# Mutation trials on a minibinder for a DUF4286 protein

The target is a DUF4286 domain-containing protein from Cystobacterineae, and the binder is an 84-residue minibinder. All structures and binding outcomes here come from computation rather than experiment.

Target sequence: MTTALYVVVIDVEPGAEAAWNHWHEATHVPEVLREPGFRGCRKWKDTERAPDGWARYVCHFELSSEADFARYTTSDAAKHLRAESLARFGTMTRYARQVLTEVKRF

Starting design: VEYTEEEKRIVSSNLLDMVARLEDLHGRLDGKNEEARRLFLEAAKLLLFIMKAFKAASLSFEELMELIEEFNRIAARVEEAINS

Modelled complex:
């Protein structure tokens, strides 16, 4: 099994949280999931806020492989999705991203 | 408008670099730096406009390259504002 987990941590300014969640859930995530290699996404909210009081969300995007992620991240679709996120909410969000593979399941 | 394969390659390569630059600046953006935030938003909106114009083929290659240069100038101003 060669699946990969693409983890996106998003901090959101409190005043933008409702609008960002509406757009993120209704528009952004569905568009990401239409791209080849994505199997699904689970969206989590941190039970604690970031140190500066912003809300923290974590998205776990499951992909078929690391190779599928590499193709996605350099694709025209990914460029457009990232540019749109920054144009709409860039000044009200922070992102951290990583790609993981499973070492062990208990 | 119709672009040559070379023109498509040039624009696509610039767009990739511009997204990467904007993401780097985004990670360095201070929420309290109003000038940098304003310029960043300007750059982000311009990038999205260029991407849409390229996809729609609604601007000439020369017009796209002029806008790409404008993006580069705004991005440089964001960097200056962050470092000041």
């Amino acid at each position: 099994m060669t699946t990969a987990l693409y983890v996106v941590v998003i901090d959101v300014e409190p005043g933008a949280e409702a609008a960002w969640n509406h757009w993120h859930e209704a528009t952004h995530v569905p568009e990401v999931l239409r791209e080849p290699g994505f199997r699904g996404c689970r969206k989590w909210k941190d039970t604690e806020r970031a140190p500066d009081g912003w809300a923290r969300y974590v998205c776990h995007f499951e992909l078929s492989s690391e190779a599928d992620f590499a193709r996605y991240t350099t694709s025209d679709a990914a460029k457009h999705l990232r540019a749109e996120s920054l144009a709409r909410f860039g000044t009200m969000t922070r992102y951290a991203r990583q790609v993981l593979t499973e070492v062990k399941r208990f | 408008v119709e672009y040559t394969e070379e023109e498509k390659r040039i624009v696509s390569s610039n767009l990739l670099d511009m997204v990467a630059r904007l993401e780097d600046l985004h990670g360095r953006l201070d929420g309290k730096n109003e000038e940098a935030r304003r310029l960043f938003l300007e750059a982000a909106k311009l990038l999205l406009f260029i991407m849409k114009a390229f996809k729609a083929a609604s601007l000439s290659f020369e017009e796209l390259m002029e806008l790409i240069e404008e993006f580069n100038r705004i991005a440089a101003r964001v960097e200056e504002a962050i470092n000041s």

The starting design lays two helices against the target helix spanning K79 to A87 and the loop and strand that follow. On binder helix 1, L16 and V19 meet target K79, L22 touches target L86, E23 pairs with target arginines, and H26 hydrogen-bonds to the target backbone. On helix 2, R37 reaches target T91, while F40, A44, L47, L48 and M51 form a nonpolar strip along the target helix.

Each trial mutates the template, meaning the best design so far, and is compared with it.

## 1. E23W/L48Y

Binder E23 forms salt bridges with target R82 and R97, and L48 rests against target A83 and E84. With both made aromatic, the variant ranks far worse and is dropped.

No reliable bound arrangement emerges. Losing the charge pairs is a plausible cause, but this trial cannot separate the two mutations.

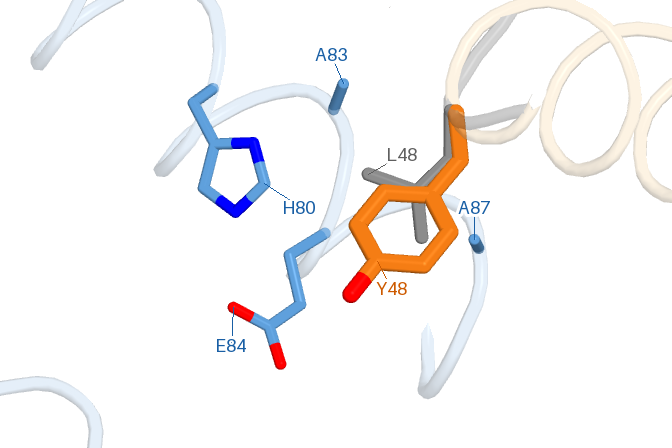
L48Y overlaid on the template's pose near target H80, A83, E84 and A87, with the old side chain gray, the new one orange and target residues blue. The close-ups each come from a single predicted structure, whose polar contacts are dashed; the discussion ignores those that don't recur across predictions.

## 2. A44I

Binder A44, on helix 2, sits against target L86 and A87. Isoleucine here is predicted to diminish binding sharply, so alanine stays.

The binder's placement becomes uncertain. The helices probably approach too closely here to admit a branched side chain.

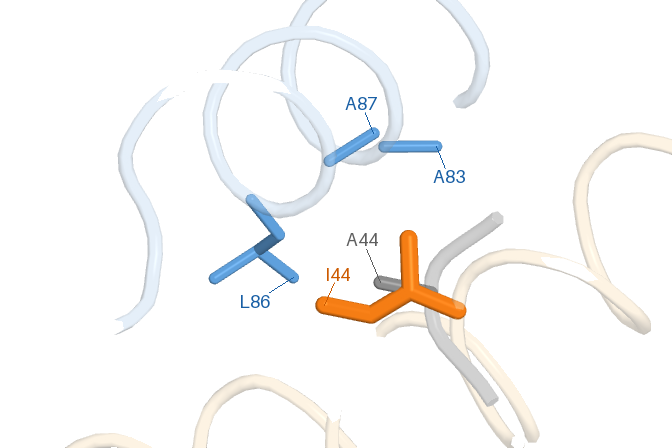
A44I beside target A83, L86 and A87.

## 3. R37S

Binder R37 lies against target T91 and hydrogen-bonds to its backbone. The serine variant scores about level with the template and is not adopted.

S37 only grazes T91, and binder E23 loses its bridge to target R97. Neither that bridge nor the arginine's hydrogen bond appears essential.

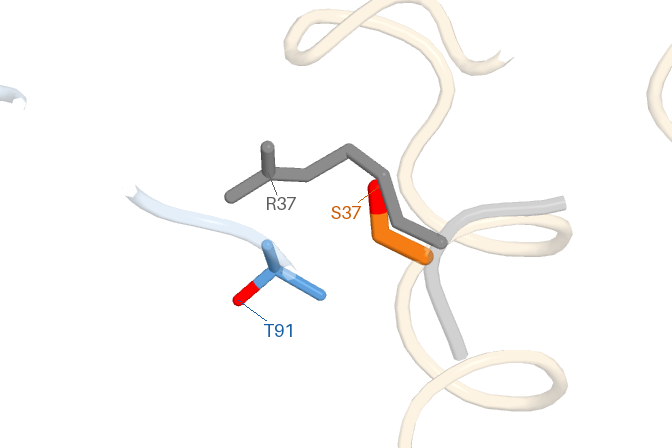
R37S beside target T91.

## 4. H26F

Binder H26 touches target L86, G90, R94 and Y95 and hydrogen-bonds to the backbone of G90 and T93. Phenylalanine underperforms badly in silico, and histidine is retained.

The model finds no convincing complex. Phenylalanine offers a ring without nitrogens, which likely leaves those backbone groups covered but without partners.

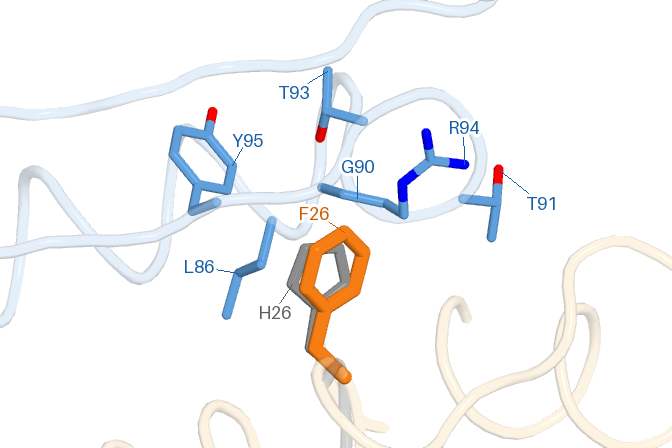
H26F overlaid on the template's pose among target L86, G90, T93, R94 and Y95.

## 5. E23D

This mutation shortens the helix 1 acid that pairs with target R82 and R97. The ranking hardly moves, and the template keeps glutamate.

D23 leans on R82 and preserves that salt bridge, but no longer pairs with R97. One charge pair seems sufficient.

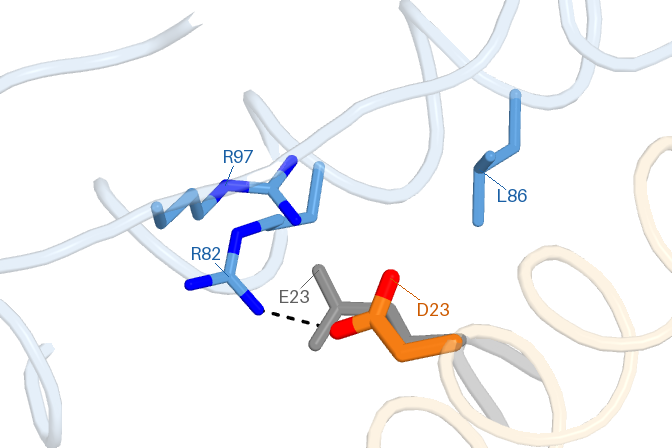
E23D near target R82, L86 and R97.

## 6. K45R

Binder K45, on helix 2, makes only glancing contact with target A87. Arginine is expected neither to help nor to hurt, and is not carried forward.

R45 remains just as peripheral, which may explain the tolerance. Binder L41 gains contact with target T91 without evident benefit.

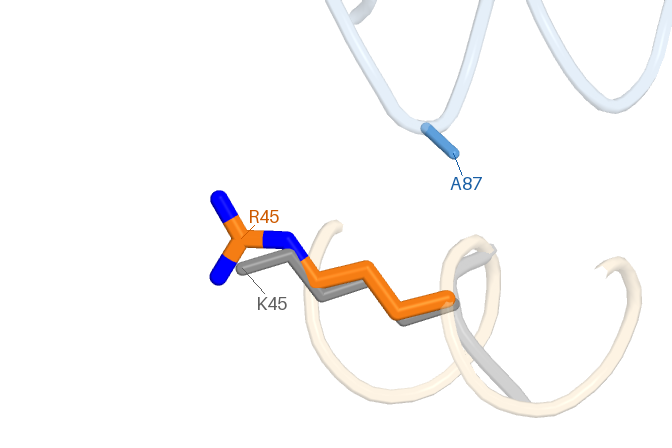
K45R beside target A87.

## 7. L47D

Binder L47, which touches target A83 from the nonpolar strip, becomes an acid. The variant ranks about the same, leaving the template unchanged.

D47 scarcely reaches A83. That contact apparently contributes little, and the carboxylate may remain exposed to water.

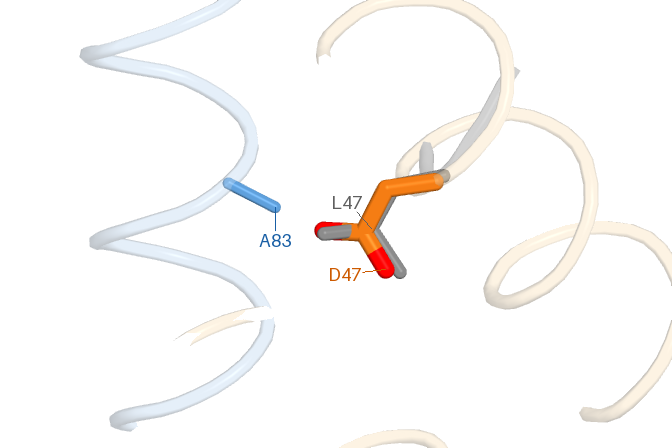
L47D beside target A83.

## 8. R37L

Leucine replaces the binder arginine that hydrogen-bonds to target T91. The result scores far below the template and is set aside.

Its docking is unresolved. Because serine is tolerated, the missing hydrogen bond cannot be the whole explanation; nonpolar bulk may fit poorly beside the target loop's polar backbone.

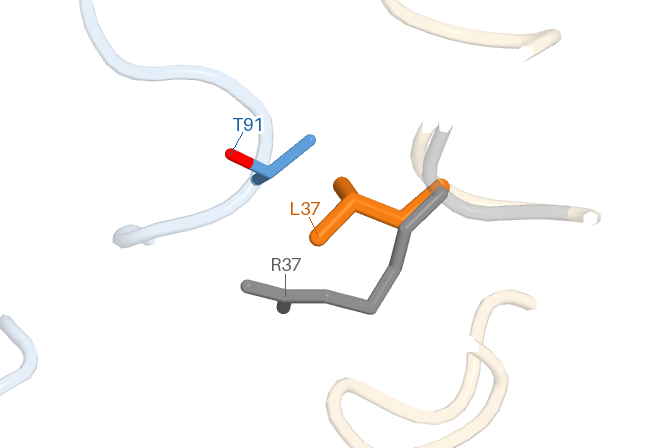
R37L overlaid on the template's pose beside target T91.

## 9. E23S

Binder E23, the partner of target R82 and R97, becomes small and neutral. This is expected to hurt considerably, so glutamate remains.

No dependable binding mode is found. Set beside the tolerated aspartate, the result suggests that a negative charge near R82 matters more than side-chain length.

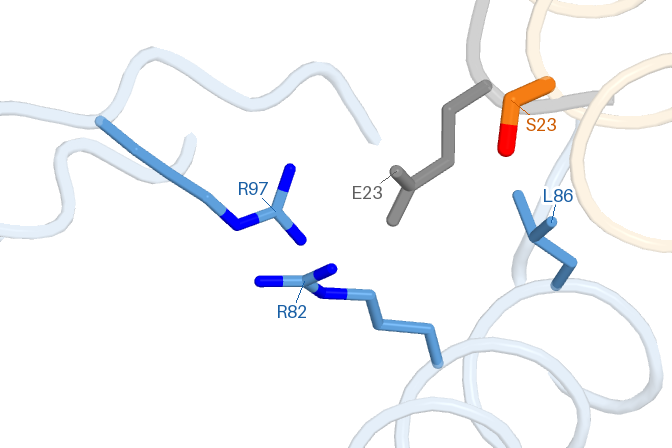
E23S near target R82, L86 and R97.

## 10. V19L

Binder V19, on helix 1, touches only target K79. Leucine is predicted to boost binding, and V19L enters the template.

L19 contacts target K79, R82 and A83, probably filling space that valine cannot reach. Leucine also generally suits helices better. Elsewhere, binder R37 gains a salt bridge with target E13, while E23 loses its bridge to target R97.

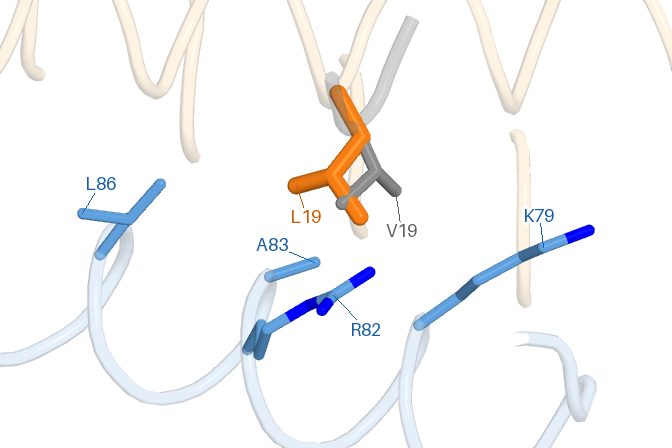
V19L among target K79, R82, A83 and L86.

## 11. R37I

Binder R37 now pairs with target E13 as well as holding T91. With isoleucine there, the design ranks far worse than the V19L template and is discarded.

The complex cannot be modelled with confidence. As with leucine, a branched hydrocarbon seems ill suited to this polar spot.

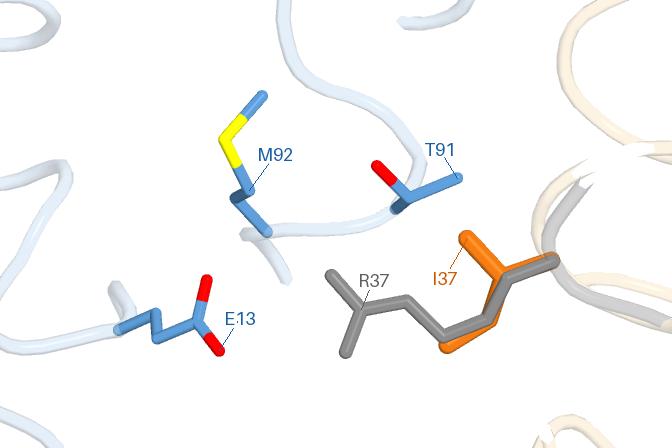
R37I overlaid on the template's pose near target E13, T91 and M92.

## 12. H26W

Binder H26 nestles against target L86, G90 and Y95, hydrogen-bonded to the G90 and T93 backbone. Tryptophan is predicted to diminish binding greatly and is not kept.

The binder has no well-defined position. Although tryptophan can donate a hydrogen bond, its larger ring probably cannot reproduce histidine's geometry.

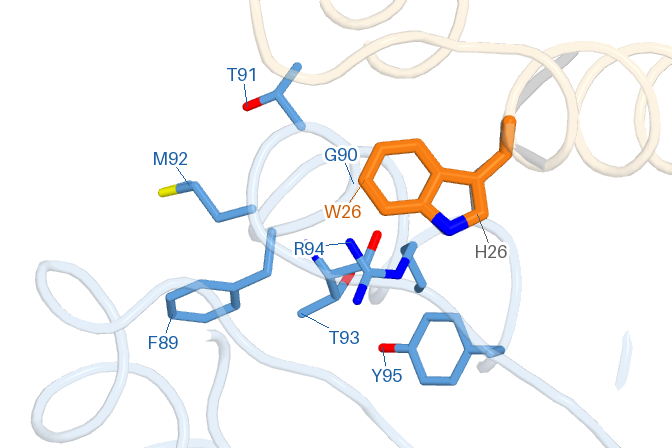
H26W overlaid on the template's pose along target F89 through Y95.

## 13. E23Y/H26L

Both mutations fall on helix 1, where E23 pairs with target R82 and H26 bonds to target G90 and T93. The double mutant underperforms severely in silico, and the template stands.

No trustworthy interface is available to inspect. Each mutation removes polar chemistry that earlier trials suggest is important, so either or both could be responsible.

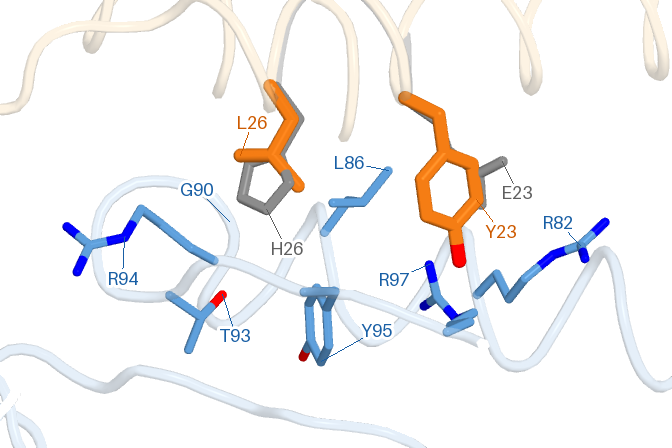
E23Y/H26L overlaid on the template's pose near target R82, L86, G90, T93, Y95 and R97.

## 14. G31P

Binder G31 lies in the loop between helices 1 and 2 and has no consistent contact with the target. The proline variant scores above the template and replaces it.

P31 rests against target W54, extending the interface. Proline rings often fit well against aromatic side chains, and a stiffer loop may also help hold the helices in place.

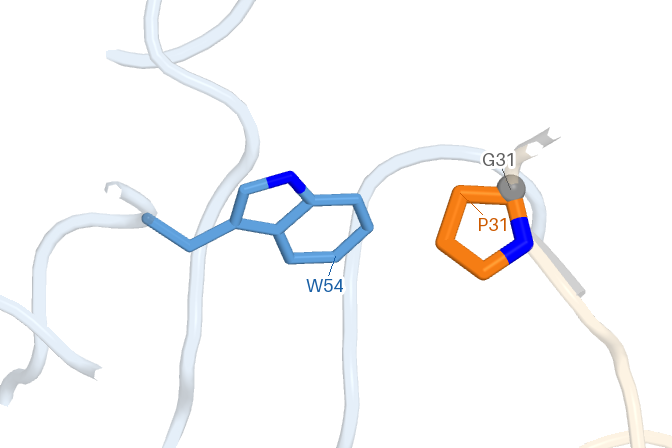
G31P beside target W54.

## 15. A44Y/M51G

On helix 2, A44 faces target L86 and A87, while M51 covers target K79, H80 and A83. Enlarging the first and removing the second's side chain is expected to hurt greatly, and neither change is kept.

The predicted arrangement is unreliable. Tyrosine may crowd the site as isoleucine seems to, while glycine may cost both packing and helix stability. Their separate effects are unknown.

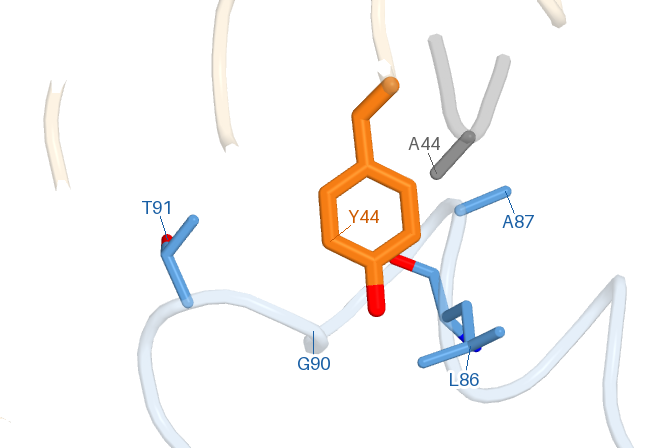
A44Y near target L86, A87, G90 and T91.

## 16. L41S/L48Y

Binder L41 only brushes target L86, A87 and T91, whereas L48 lies against target A83, E84 and A87. The pair outperforms the template in silico, and both mutations join V19L and G31P.

Y48 retains the same partners, and S41 just skims T91. Binder F40 gains contact with target T91, and K45 takes over from A44 against target A87. Tyrosine may cover the target helix more broadly, and serine removes a little-used hydrophobic side chain, but neither can be credited alone. Tolerance of Y48 here points to E23W as the likelier problem in trial 1.

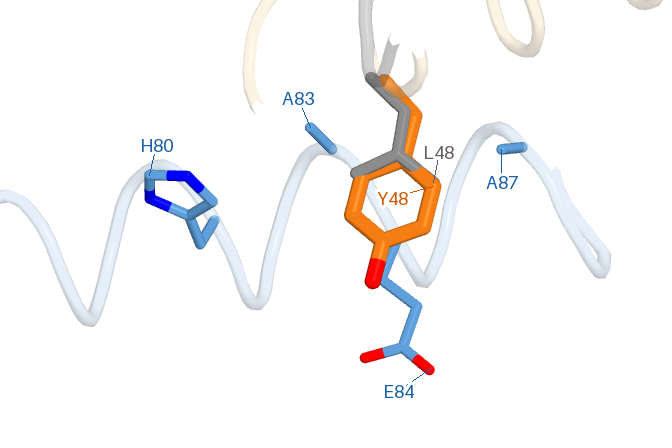
L48Y near target H80, A83, E84 and A87.

## 17. L47H/L59A

Binder L47 touches target A83, while L59 sits in a binder loop without lasting target contact. Histidine and alanine at these sites leave predicted binding essentially unchanged and are not adopted.

H47 makes little contact with A83. Binder Y48 picks up target H80, while L19 loses target A83 and L22 loses target L86. These shifts may offset one another, and position 47 again looks permissive.

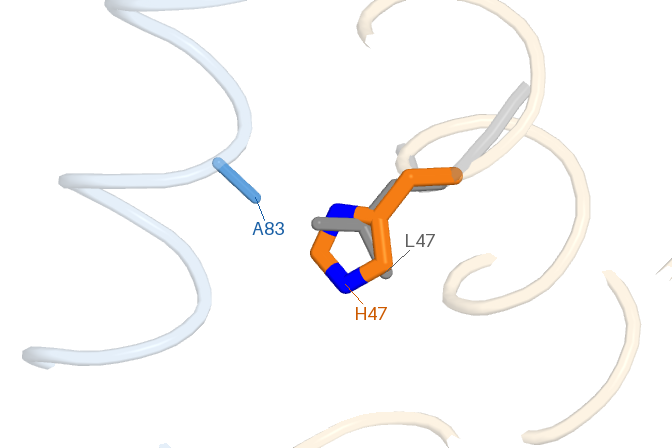
L47H beside target A83.

## 18. L22Y

Binder L22, on helix 1, meets target L86. The tyrosine variant scores far below the template, so leucine stays.

Y22 hardly engages L86. That loss alone does not explain the drop, since trial 17 loses the same contact without penalty. The larger, hydroxyl-bearing ring may instead disturb nearby packing.

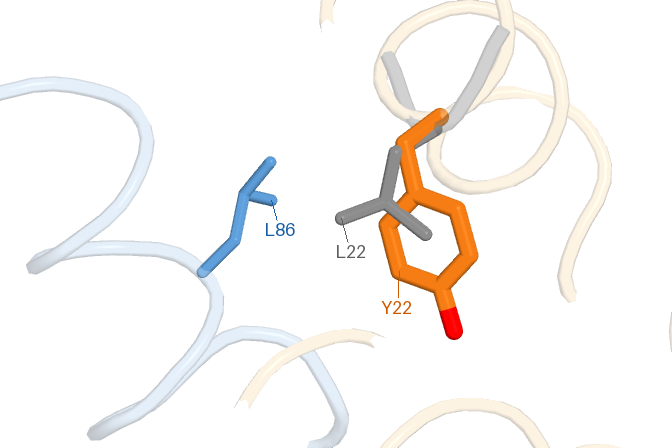
L22Y beside target L86.

## The best design

The top-ranked variant is V19L/G31P/L41S/L48Y, from trial 16. It ranks far better than the starting design, and its interface is predicted with confidence.

Final sequence: VEYTEEEKRIVSSNLLDMLARLEDLHGRLDPKNEEARRLFSEAAKLLYFIMKAFKAASLSFEELMELIEEFNRIAARVEEAINS

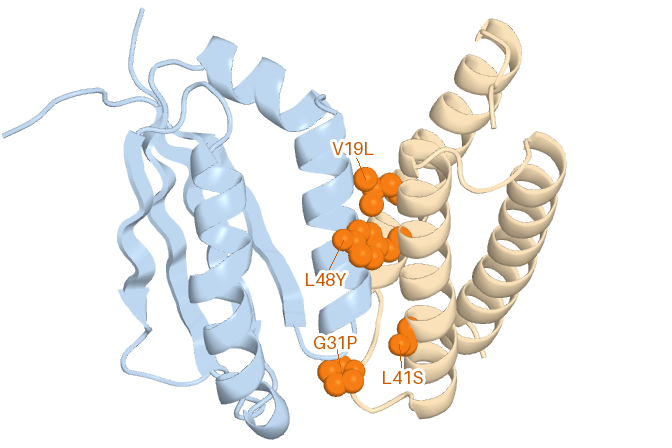
The final complex, with the target pale blue, the binder pale orange and side chains that differ from the start as orange spheres.

## What this target wants from a binder

The predictions favor two polar anchors on binder helix 1. One is histidine at 26, hydrogen-bonded to the backbone of target G90 and T93. The other is an acid at 23, either glutamate or aspartate, paired with target R82.

Around these, they favor closely fitted packing along the target helix: leucine at 19 against target K79, R82 and A83, leucine at 22 near target L86, and a small alanine at 44. Binder L16, F40 and M51 complete this surface, though none is tested alone. Proline at 31 adds contact with target W54, and tyrosine at 48 is favored when combined with serine at 41.

Arginine at binder position 37 reaches target E13 and T91, although serine does about as well in the starting design. Position 45 accepts arginine, and 47 tolerates polar residues. The predictions argue against neutralizing 23, putting phenylalanine or tryptophan at 26, placing leucine or isoleucine at 37, using tyrosine at 22, or adding bulk at 44.